# Side-chain swaps in a minibinder against SecB

SecB is a protein-export chaperone of Gammaproteobacteria that holds newly made proteins unfolded on their way to secretion. The site considered here combines exposed strands with neighbouring helices and loops.

Target sequence: MSDEQEEVQGQFQIQRVYTKDVSFESPNAPEIFRQEWKPEVNLEVNSGATQVEGDTFEVLMKVTVTVKNQDKTAFIAEVQQAGLFTVSGFEPLQMQHLLKGVAPNALFPYAREAITDLVTRGTFPQFLLQPINFEAAFIESLRRQQEEQQNGAAH

Starting binder, 79 residues: GPDESYAGLSREELIRRYAEENPGLSEEDVLLTVKFREGDEIPIYAPSSVEADFDFDPDDPRSASFTIRRNFTLIAEPQ

Computed backbone of the complex, before any changes:
Amino acid sequence: MSDEQEEVQGQFQIQRVYTKDVSFESPNAPEIFRQEWKPEVNLEVNSGATQVEGDTFEVLMKVTVTVKNQDKTAFIAEVQQAGLFTVSGFEPLQMQHLLKGVAPNALFPYAREAITDLVTRGTFPQFLLQPINFEAAFIESLRRQQEEQQNGAAH
Amino acid sequence: GPDESYAGLSREELIRRYAEENPGLSEEDVLLTVKFREGDEIPIYAPSSVEADFDFDPDDPRSASFTIRRNFTLIAEPQ
């Protein structure tokens, strides 16, 4: 307690995980239930961080699943899952890794479960979305960006 | 048809094979799959397209945003 005047090491803590919004639409029910199930799935994940106060950030993840069955929308399920994170004492790139990779990894399981629940409530076949490794996705995206910068200079 | 090439493969073999057959997708891109359970059957869907857009601003680390999009195609029928 007495040593808290200086931040010597980085601090990353999950303070709270919560759902901000859920929505579910099945615009072609009940007719869609009579069609043979041949779904086409679109998944979109949007994530962003907002500083709330001091070193506390809200990371908000919006997961949208749109399923079409034979060119008709079967359902649209969307969850906005959020968390409050304490993030301090990190270099800029470390900060981005935490907010774009580590925090999304922590939030996605909650959003995934909520999506599955919504789809089940719509009486569609159980929807099972596998985990996403957002840290790996962030690292790969950074690597591709750095390679593009180097290749652009290699003339 | 073409989906027969994945029948009976382990998850690791399926990921590797699918990534080899779909240039532009890494094995990491394929790790994300979608499954629907119908009765006792679970068809397997893997991404047919992948798009990721991360905002990299080294001068503002608090401006951390990204978008990931996936469209999924059936790649294995239930066993």

Every structure and outcome below is computed, and none reflects a measured affinity. Each candidate is made from the best design so far, the current lead, and compared with it.

## The binder's third strand and nearby positions

The first candidate carries Phe56→Glu/Arg70→Met, in a binder loop and the third strand respectively. The starting design has no reliable placement on SecB, so neither old residue has known contacts. Predicted binding is stronger, and the candidate becomes the current lead. Met70 pairs its backbone with SecB's Leu43 and rests against that residue, while Glu56 finds no consistent partner. An uncharged side chain plausibly suits leucine better than arginine does, although the two swaps are not separated.

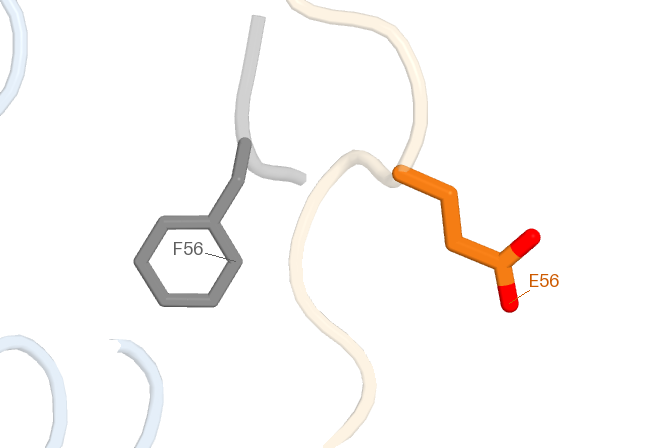
Phe56→Glu, with the old binder overlaid on the new pose and no target residue near enough to draw; close-ups show old side chains in gray, new ones in orange and target residues in blue. These views use one predicted model apiece and draw its polar contacts as dashes; only those that persist from model to model count as bonds in the text.

Next comes Phe54→Leu/Pro61→Lys. Phe54, in the binder's second strand, lies against SecB's helical residues Lys100, Ala137, Phe138 and Ser141, while the loop residue Pro61 grazes the target's Met95, Gln96 and Leu99. This candidate is a poorer predicted binder and cannot be placed reliably. Leucine may cover the helical patch less well than a flat ring, but removing proline could also loosen the loop.

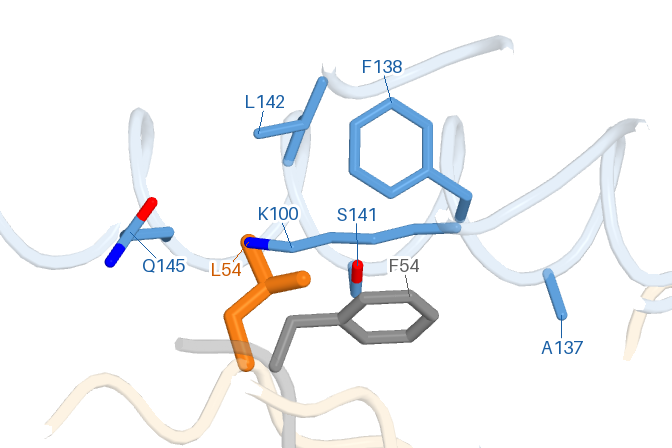
Phe54→Leu beside SecB's Lys100, Ala137, Phe138 and Ser141.

Tyr45→Phe/Phe54→His/Ser63→Lys revisits that ring, and also alters Tyr45, which leans on SecB's Pro39, and Ser63, which brushes SecB's Gln96. The combination is predicted to weaken binding, again leaving the pose uncertain. Histidine is smaller and more polar than phenylalanine. Both candidates lacking Phe54 lose their placement, which suggests a need for a large nonpolar ring without isolating it.

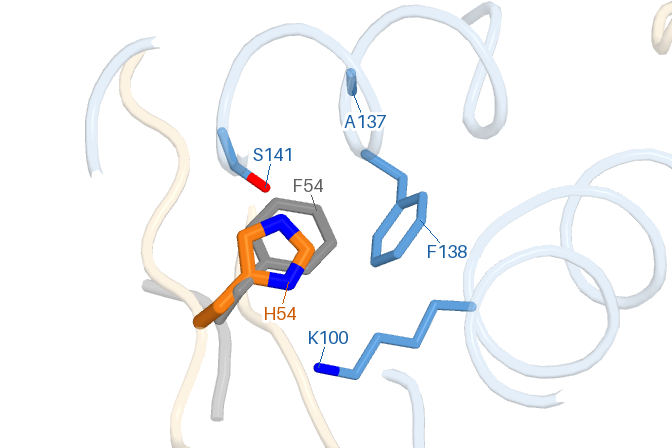
Phe54→His with the target's Lys100, Ala137, Phe138 and Ser141.

Met70→Tyr changes only the binder residue beside SecB's Leu43. The result is a better predicted binder and the new lead. Tyr70 keeps the backbone pairing and side-chain contact with Leu43, adds a backbone hydrogen bond to the target's Asn42, and reaches its Ile132. Elsewhere, binder Glu28 and Leu32 meet SecB's Ala136 and Gln130. The broad ring probably helps by spanning hydrophobic residues from separate stretches of the target.

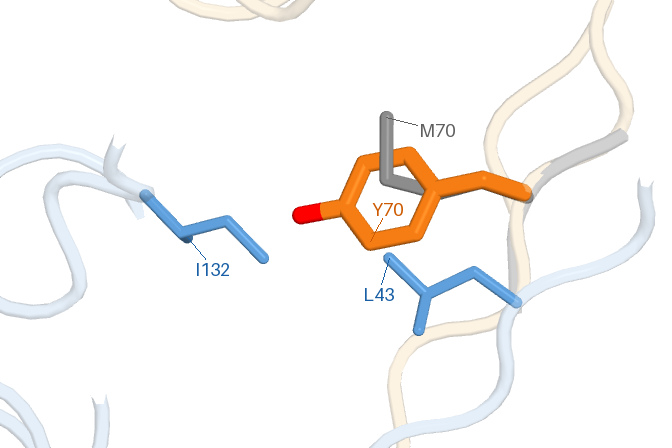
Met70→Tyr near SecB's Leu43 and Ile132.

## The first strand and an outlying loop

In the binder's first strand, Lys35 touches SecB's Leu128 and pairs with its backbone. The swap Lys35→Ser is predicted to strengthen binding and is carried forward. Serine preserves both interactions, and neighbouring Phe36 gains contact with the target's Phe75. A shorter side chain may let the strand settle more closely, though the contacts at position 35 do not themselves explain the gain.

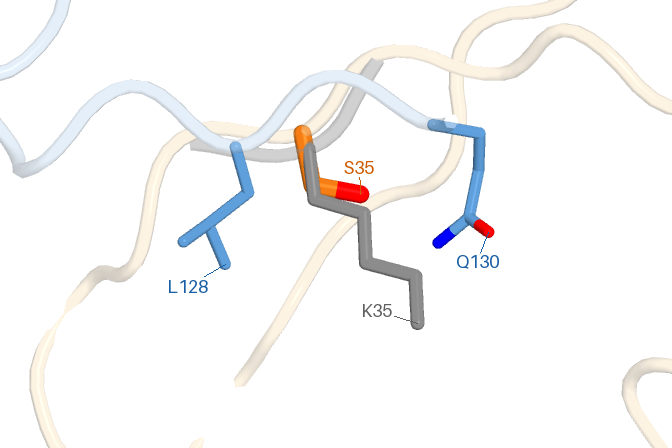
Lys35→Ser alongside SecB's Leu128 and Gln130.

Asp57→Glu lengthens an acidic loop residue that only skims SecB's Gln96. Predicted binding is essentially unchanged, so the lead keeps Asp57. Glu57 has no lasting contact, although binder Pro61 gains a backbone hydrogen bond to Gln96. This peripheral position seems indifferent to the extra methylene.

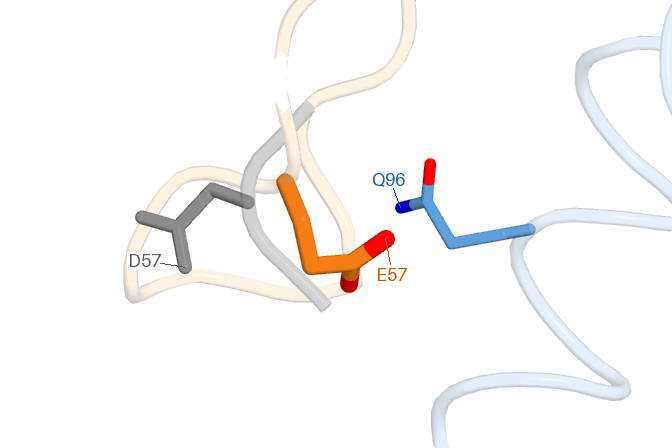
Asp57→Glu near the target's Gln96.

The next candidate is Phe36→Leu/Glu38→Asp/Pro58→Ala. Binder Phe36 nestles among SecB's Trp37, Pro39, Val41, Val67, Phe75, Pro125 and Phe127. Glu38 lies against the target's Trp37 and Pro125, and Pro58 is only just within reach of its Pro92 and Gln96. Predicted binding is much weaker. Leu36 merely grazes SecB's Pro125 and Gln126, and the other new residues have no stable partners. Binder Leu32, Thr33 and Ser35 also lose interactions along the target's Leu128 to Gln130 stretch. Underfilling the hydrophobic pocket is the likeliest cause, though all three swaps may contribute.

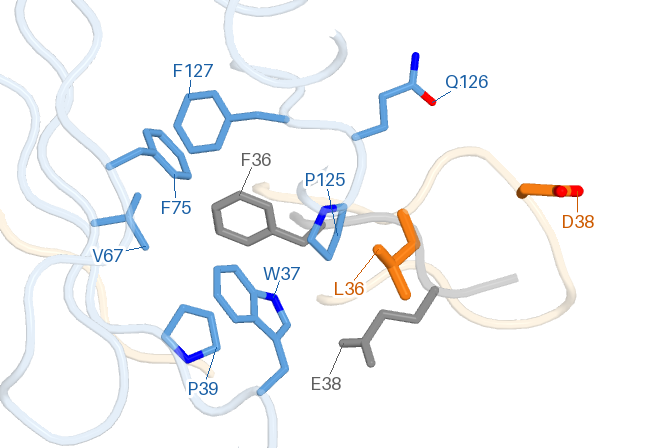
Phe36→Leu/Glu38→Asp with SecB's Trp37, Pro39, Val67, Phe75, Pro125 and Phe127.

## Along the paired strands

Ala64→Tyr/Arg69→Lys alters the binder's third strand, where Ala64 sits against SecB's Leu99 and Lys100, and Arg69 forms a salt bridge with SecB's Glu44. This is a poorer predicted binder. Tyr64 adds contacts with the target's Ser47, Gly48 and Ala49, including hydrogen bonds, while Lys69 touches Glu44 without the salt bridge. Binder Arg62 and Phe66 gain interactions, but Phe54, Asp55 and Ile68 lose theirs with SecB's Phe138, Lys100 and Phe134, respectively. The bulky tyrosine may push the binder off the helices: new local contacts need not improve the whole interface.

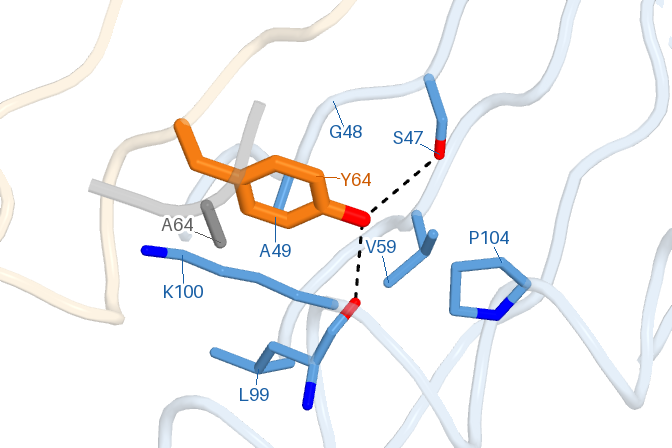
Ala64→Tyr among SecB's Ser47, Gly48, Ala49, Leu99 and Lys100.

Leu32→Pro/Ser35→Phe/Glu56→Phe replaces binder residues that touch, in turn, SecB's Leu129, Gln130 and Ile132, its Leu128, and its Gln145. Together the swaps are predicted to weaken binding. Pro32 retains only Ile132, Phe35 keeps its pairing with Leu128 and reaches Gln130, and Phe56 meets the target's Gln96 instead. Proline may constrain the approach to the first strand, or the added rings may fit poorly; the contacts do not decide between these possibilities.

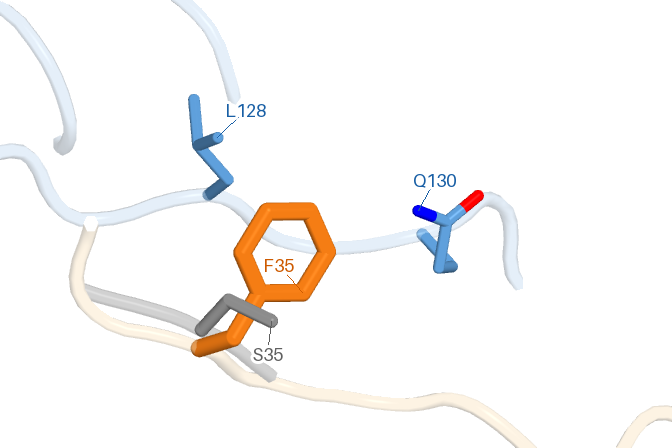
Ser35→Phe beside the target's Leu128 and Gln130.

In Arg37→Met/Ala52→Asp, the old arginine bonds to SecB's Gln126 through both backbone and side chain, while the alanine lightly touches SecB's Arg144. The candidate is a far poorer predicted binder, with no dependable pose. Methionine cannot reproduce arginine's polar interactions, and aspartate introduces a charge into the binder's second strand, so either could be responsible.

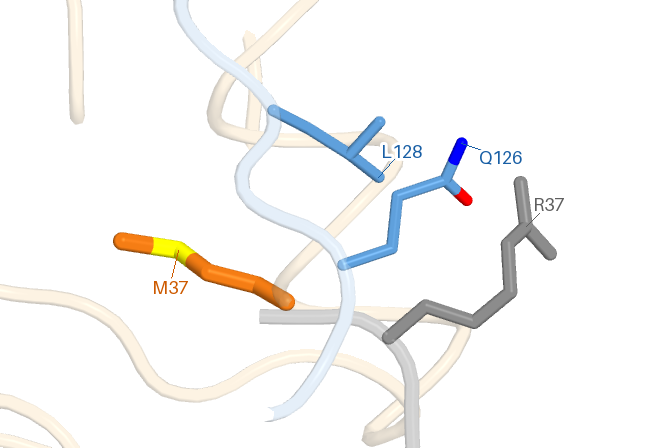
Arg37→Met near SecB's Gln126 and Leu128, with the variant overlaid on the earlier design's pose.

Phe66→Gln/Tyr70→Phe changes two rings in the third strand. Phe66 pairs with SecB's Ser47 and contacts its Lys100, Pro104 and Phe134, while Tyr70 spans the target's Leu43 and Ile132. Predicted binding is weaker. Gln66 keeps the pairing and adds hydrogen bonds to Ser47 and the Lys100 backbone, but gives up the nonpolar contacts. Phe70 no longer reaches Ile132, and binder Phe54 and Asp55 lose interactions with the helices. The new hydrogen bonds apparently cannot replace the lost hydrophobic burial.

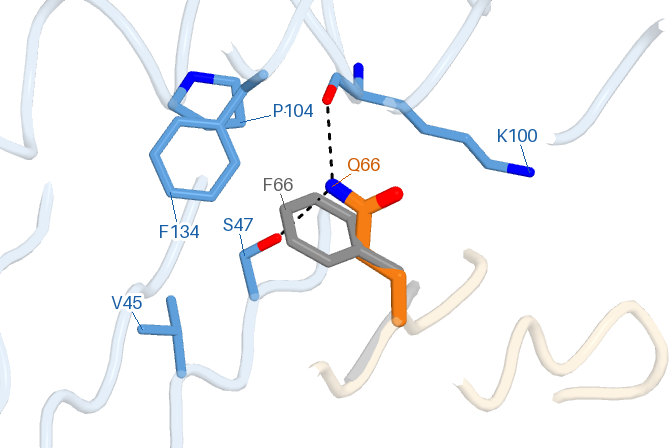
Phe66→Gln with SecB's Val45, Ser47, Lys100, Pro104 and Phe134.

Ser35→Tyr/Ile68→Leu involves the serine beside SecB's Leu128 and an isoleucine that pairs with SecB's Val45 and touches its Phe134. The pair is predicted to weaken binding. Both new residues keep those interactions, and binder Val34 even gains the target's Leu129, so the contacts offer no explanation. Isoleucine's greater preference for strands may matter, as may bulk at position 35.

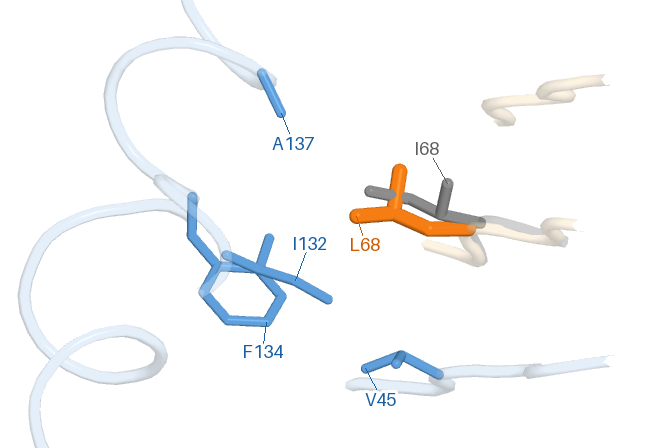
Ile68→Leu near the target's Val45, Ile132, Phe134 and Ala137.

## Around the target's Pro39 and the strand ends

Leu32→Ala/Pro43→Met trims the binder residue lying along SecB's Leu129, Gln130 and Ile132, and replaces a second-strand proline that has no regular partner. Predicted binding is stronger, and this candidate takes over as the lead. Ala32 only brushes the target's Pro131 and Ile132, but Met43 reaches its Pro39. Binder Tyr45 now bonds to the Pro39 backbone and touches SecB's Val41, and Val34 meets SecB's Leu129. Ser35 and Tyr70 give up, respectively, side-chain contact with Leu128 and the bond to Asn42. Methionine probably extends the hydrophobic cover around Pro39, and removing proline may regularize the strand, but neither swap is tested alone.

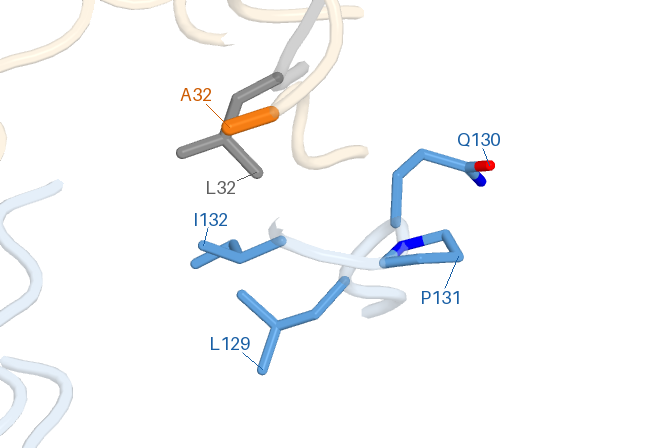
Leu32→Ala beside SecB's Leu129, Gln130, Pro131 and Ile132.

Ser65→Ala/Phe66→Tyr removes a hydroxyl from a residue skimming SecB's Ser47, Gly48 and Lys100, and adds one to the ring facing its Pro104 and Phe134. The outcome is a poorer predicted binder. Ala65 makes the same light contacts, whereas Tyr66 bonds to the Lys100 backbone and loses Pro104. Binder Phe54, Arg62 and Ala64 lose interactions with the target's Lys100, Gln51 and Ala49, respectively. As with glutamine, a polar group at position 66 seems to gain a hydrogen bond at the expense of the surrounding fit.

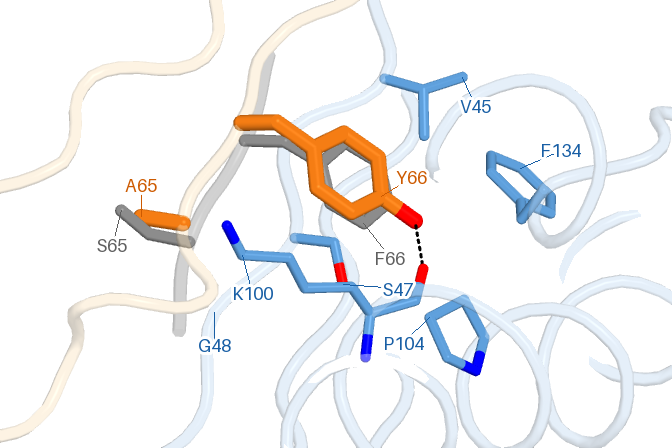
Ser65→Ala/Phe66→Tyr near SecB's Ser47, Gly48, Lys100, Pro104 and Phe134.

Arg37→Asn is a single swap at the binder residue paired with SecB's Gln126. Predicted binding is much weaker. Asn37 loses the backbone pairing and only grazes the target's Pro125 and Gln126; the pose shifts, and distant binder Arg62 loses its bond to SecB's Gln51. A side chain can thus govern a backbone interaction. Since the earlier methionine candidate also fared badly, arginine's combination of length and a charged, hydrogen-bonding tip may be what holds this end in place.

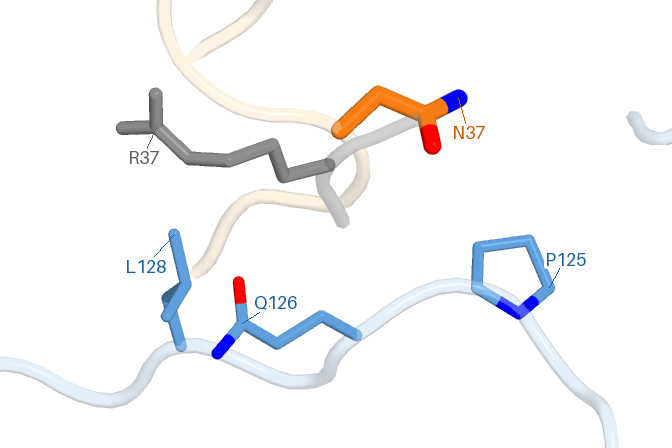
Arg37→Asn with the target's Pro125, Gln126 and Leu128.

In Ile42→Glu/Tyr45→Phe/Phe72→Tyr, binder Ile42 has no consistent target contact, Tyr45 touches SecB's Pro39 and Val41 and bonds to the former's backbone, and Phe72 pairs with Val41 while touching it and SecB's Leu43. This is a better predicted binder and becomes the lead. Glu42 remains unengaged, Phe45 keeps the nonpolar contacts without the hydrogen bond, and Tyr72 matches its predecessor. The contacts do not account for the gain, although glutamate may suit an exposed position. Phe45 is evidently tolerated here, despite appearing in an earlier discarded candidate.

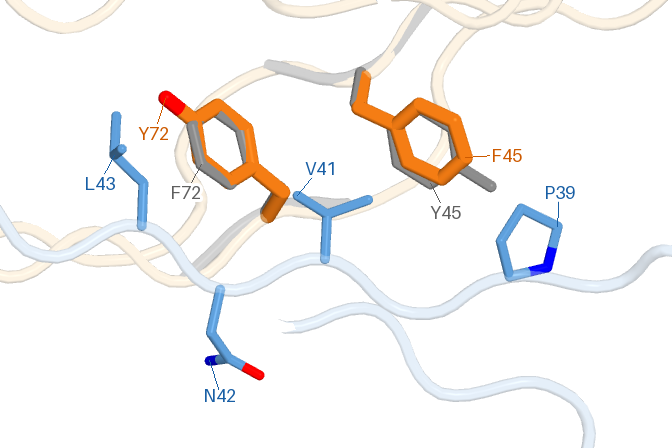
Tyr45→Phe/Phe72→Tyr beside SecB's Pro39, Val41, Asn42 and Leu43.

Thr33→Ser/Tyr70→Met/Tyr72→Phe changes binder residues whose backbones pair with SecB's Gln130, Leu43 and Val41, respectively; Tyr70 also reaches SecB's Ile132. These swaps are predicted to weaken binding. The pairings all survive and Met70 bonds to the target's Asn42, but the Ile132 contact disappears, as does that between binder Glu28 and SecB's Ala136. This partly reverses the changes seen with Met70→Tyr, making position 70 the likeliest cause.

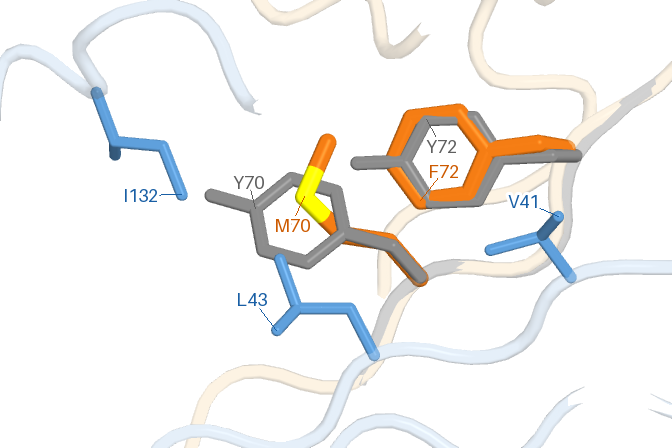
Tyr70→Met/Tyr72→Phe near the target's Val41, Leu43 and Ile132.

## The resulting interface

The best design overall is the lead produced by Ile42→Glu/Tyr45→Phe/Phe72→Tyr, which also inherits Ala32, Ser35, Met43, Glu56 and Tyr70. It is a far better predicted binder than the start, and its interface is modelled with confidence.

Final sequence: GPDESYAGLSREELIRRYAEENPGLSEEDVLATVSFREGDEEMIFAPSSVEADFDEDPDDPRSASFTIRYNYTLIAEPQ

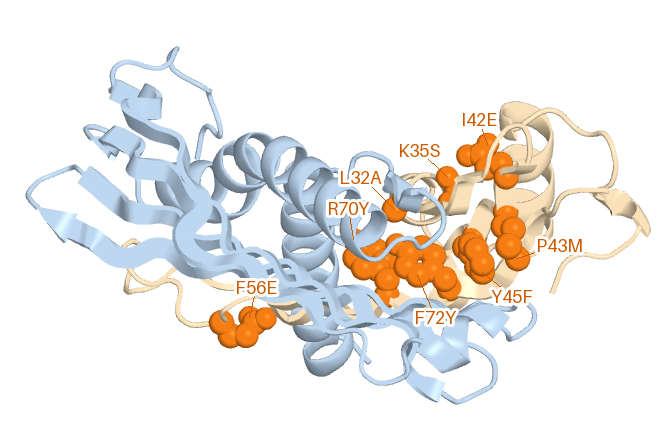
The final complex, with SecB in pale blue, the binder in pale orange and side chains that differ from the start as orange spheres.

The predictions favor a binder that pairs with two stretches of SecB's backbone. Binder positions 33, 35 and 37 bond to the target's Gln130, Leu128 and Gln126, while positions 64, 66, 68, 70 and 72 follow it from Ala49 to Val41.

Between and beside these strands, the models favor nonpolar rings: binder Phe36 in the pocket lined by SecB's Trp37, Phe75 and Phe127, Phe54 against its Ala137 and Phe138, and Phe66 against its Pro104 and Phe134. Binder Met43 and Phe45 cover the target's Pro39. Single swaps give the clearest support to tyrosine at 70, arginine at 37 and serine at 35. Combined swaps more tentatively favor a small residue at 64, isoleucine at 68, and arginine at 69 opposite SecB's Glu44.

The changes to avoid, on these predictions, are replacing Arg37, shrinking the rings at 36 and 54, adding polarity at 66, and adding bulk at 35 or 64, even when the new side chain offers an extra contact or hydrogen bond.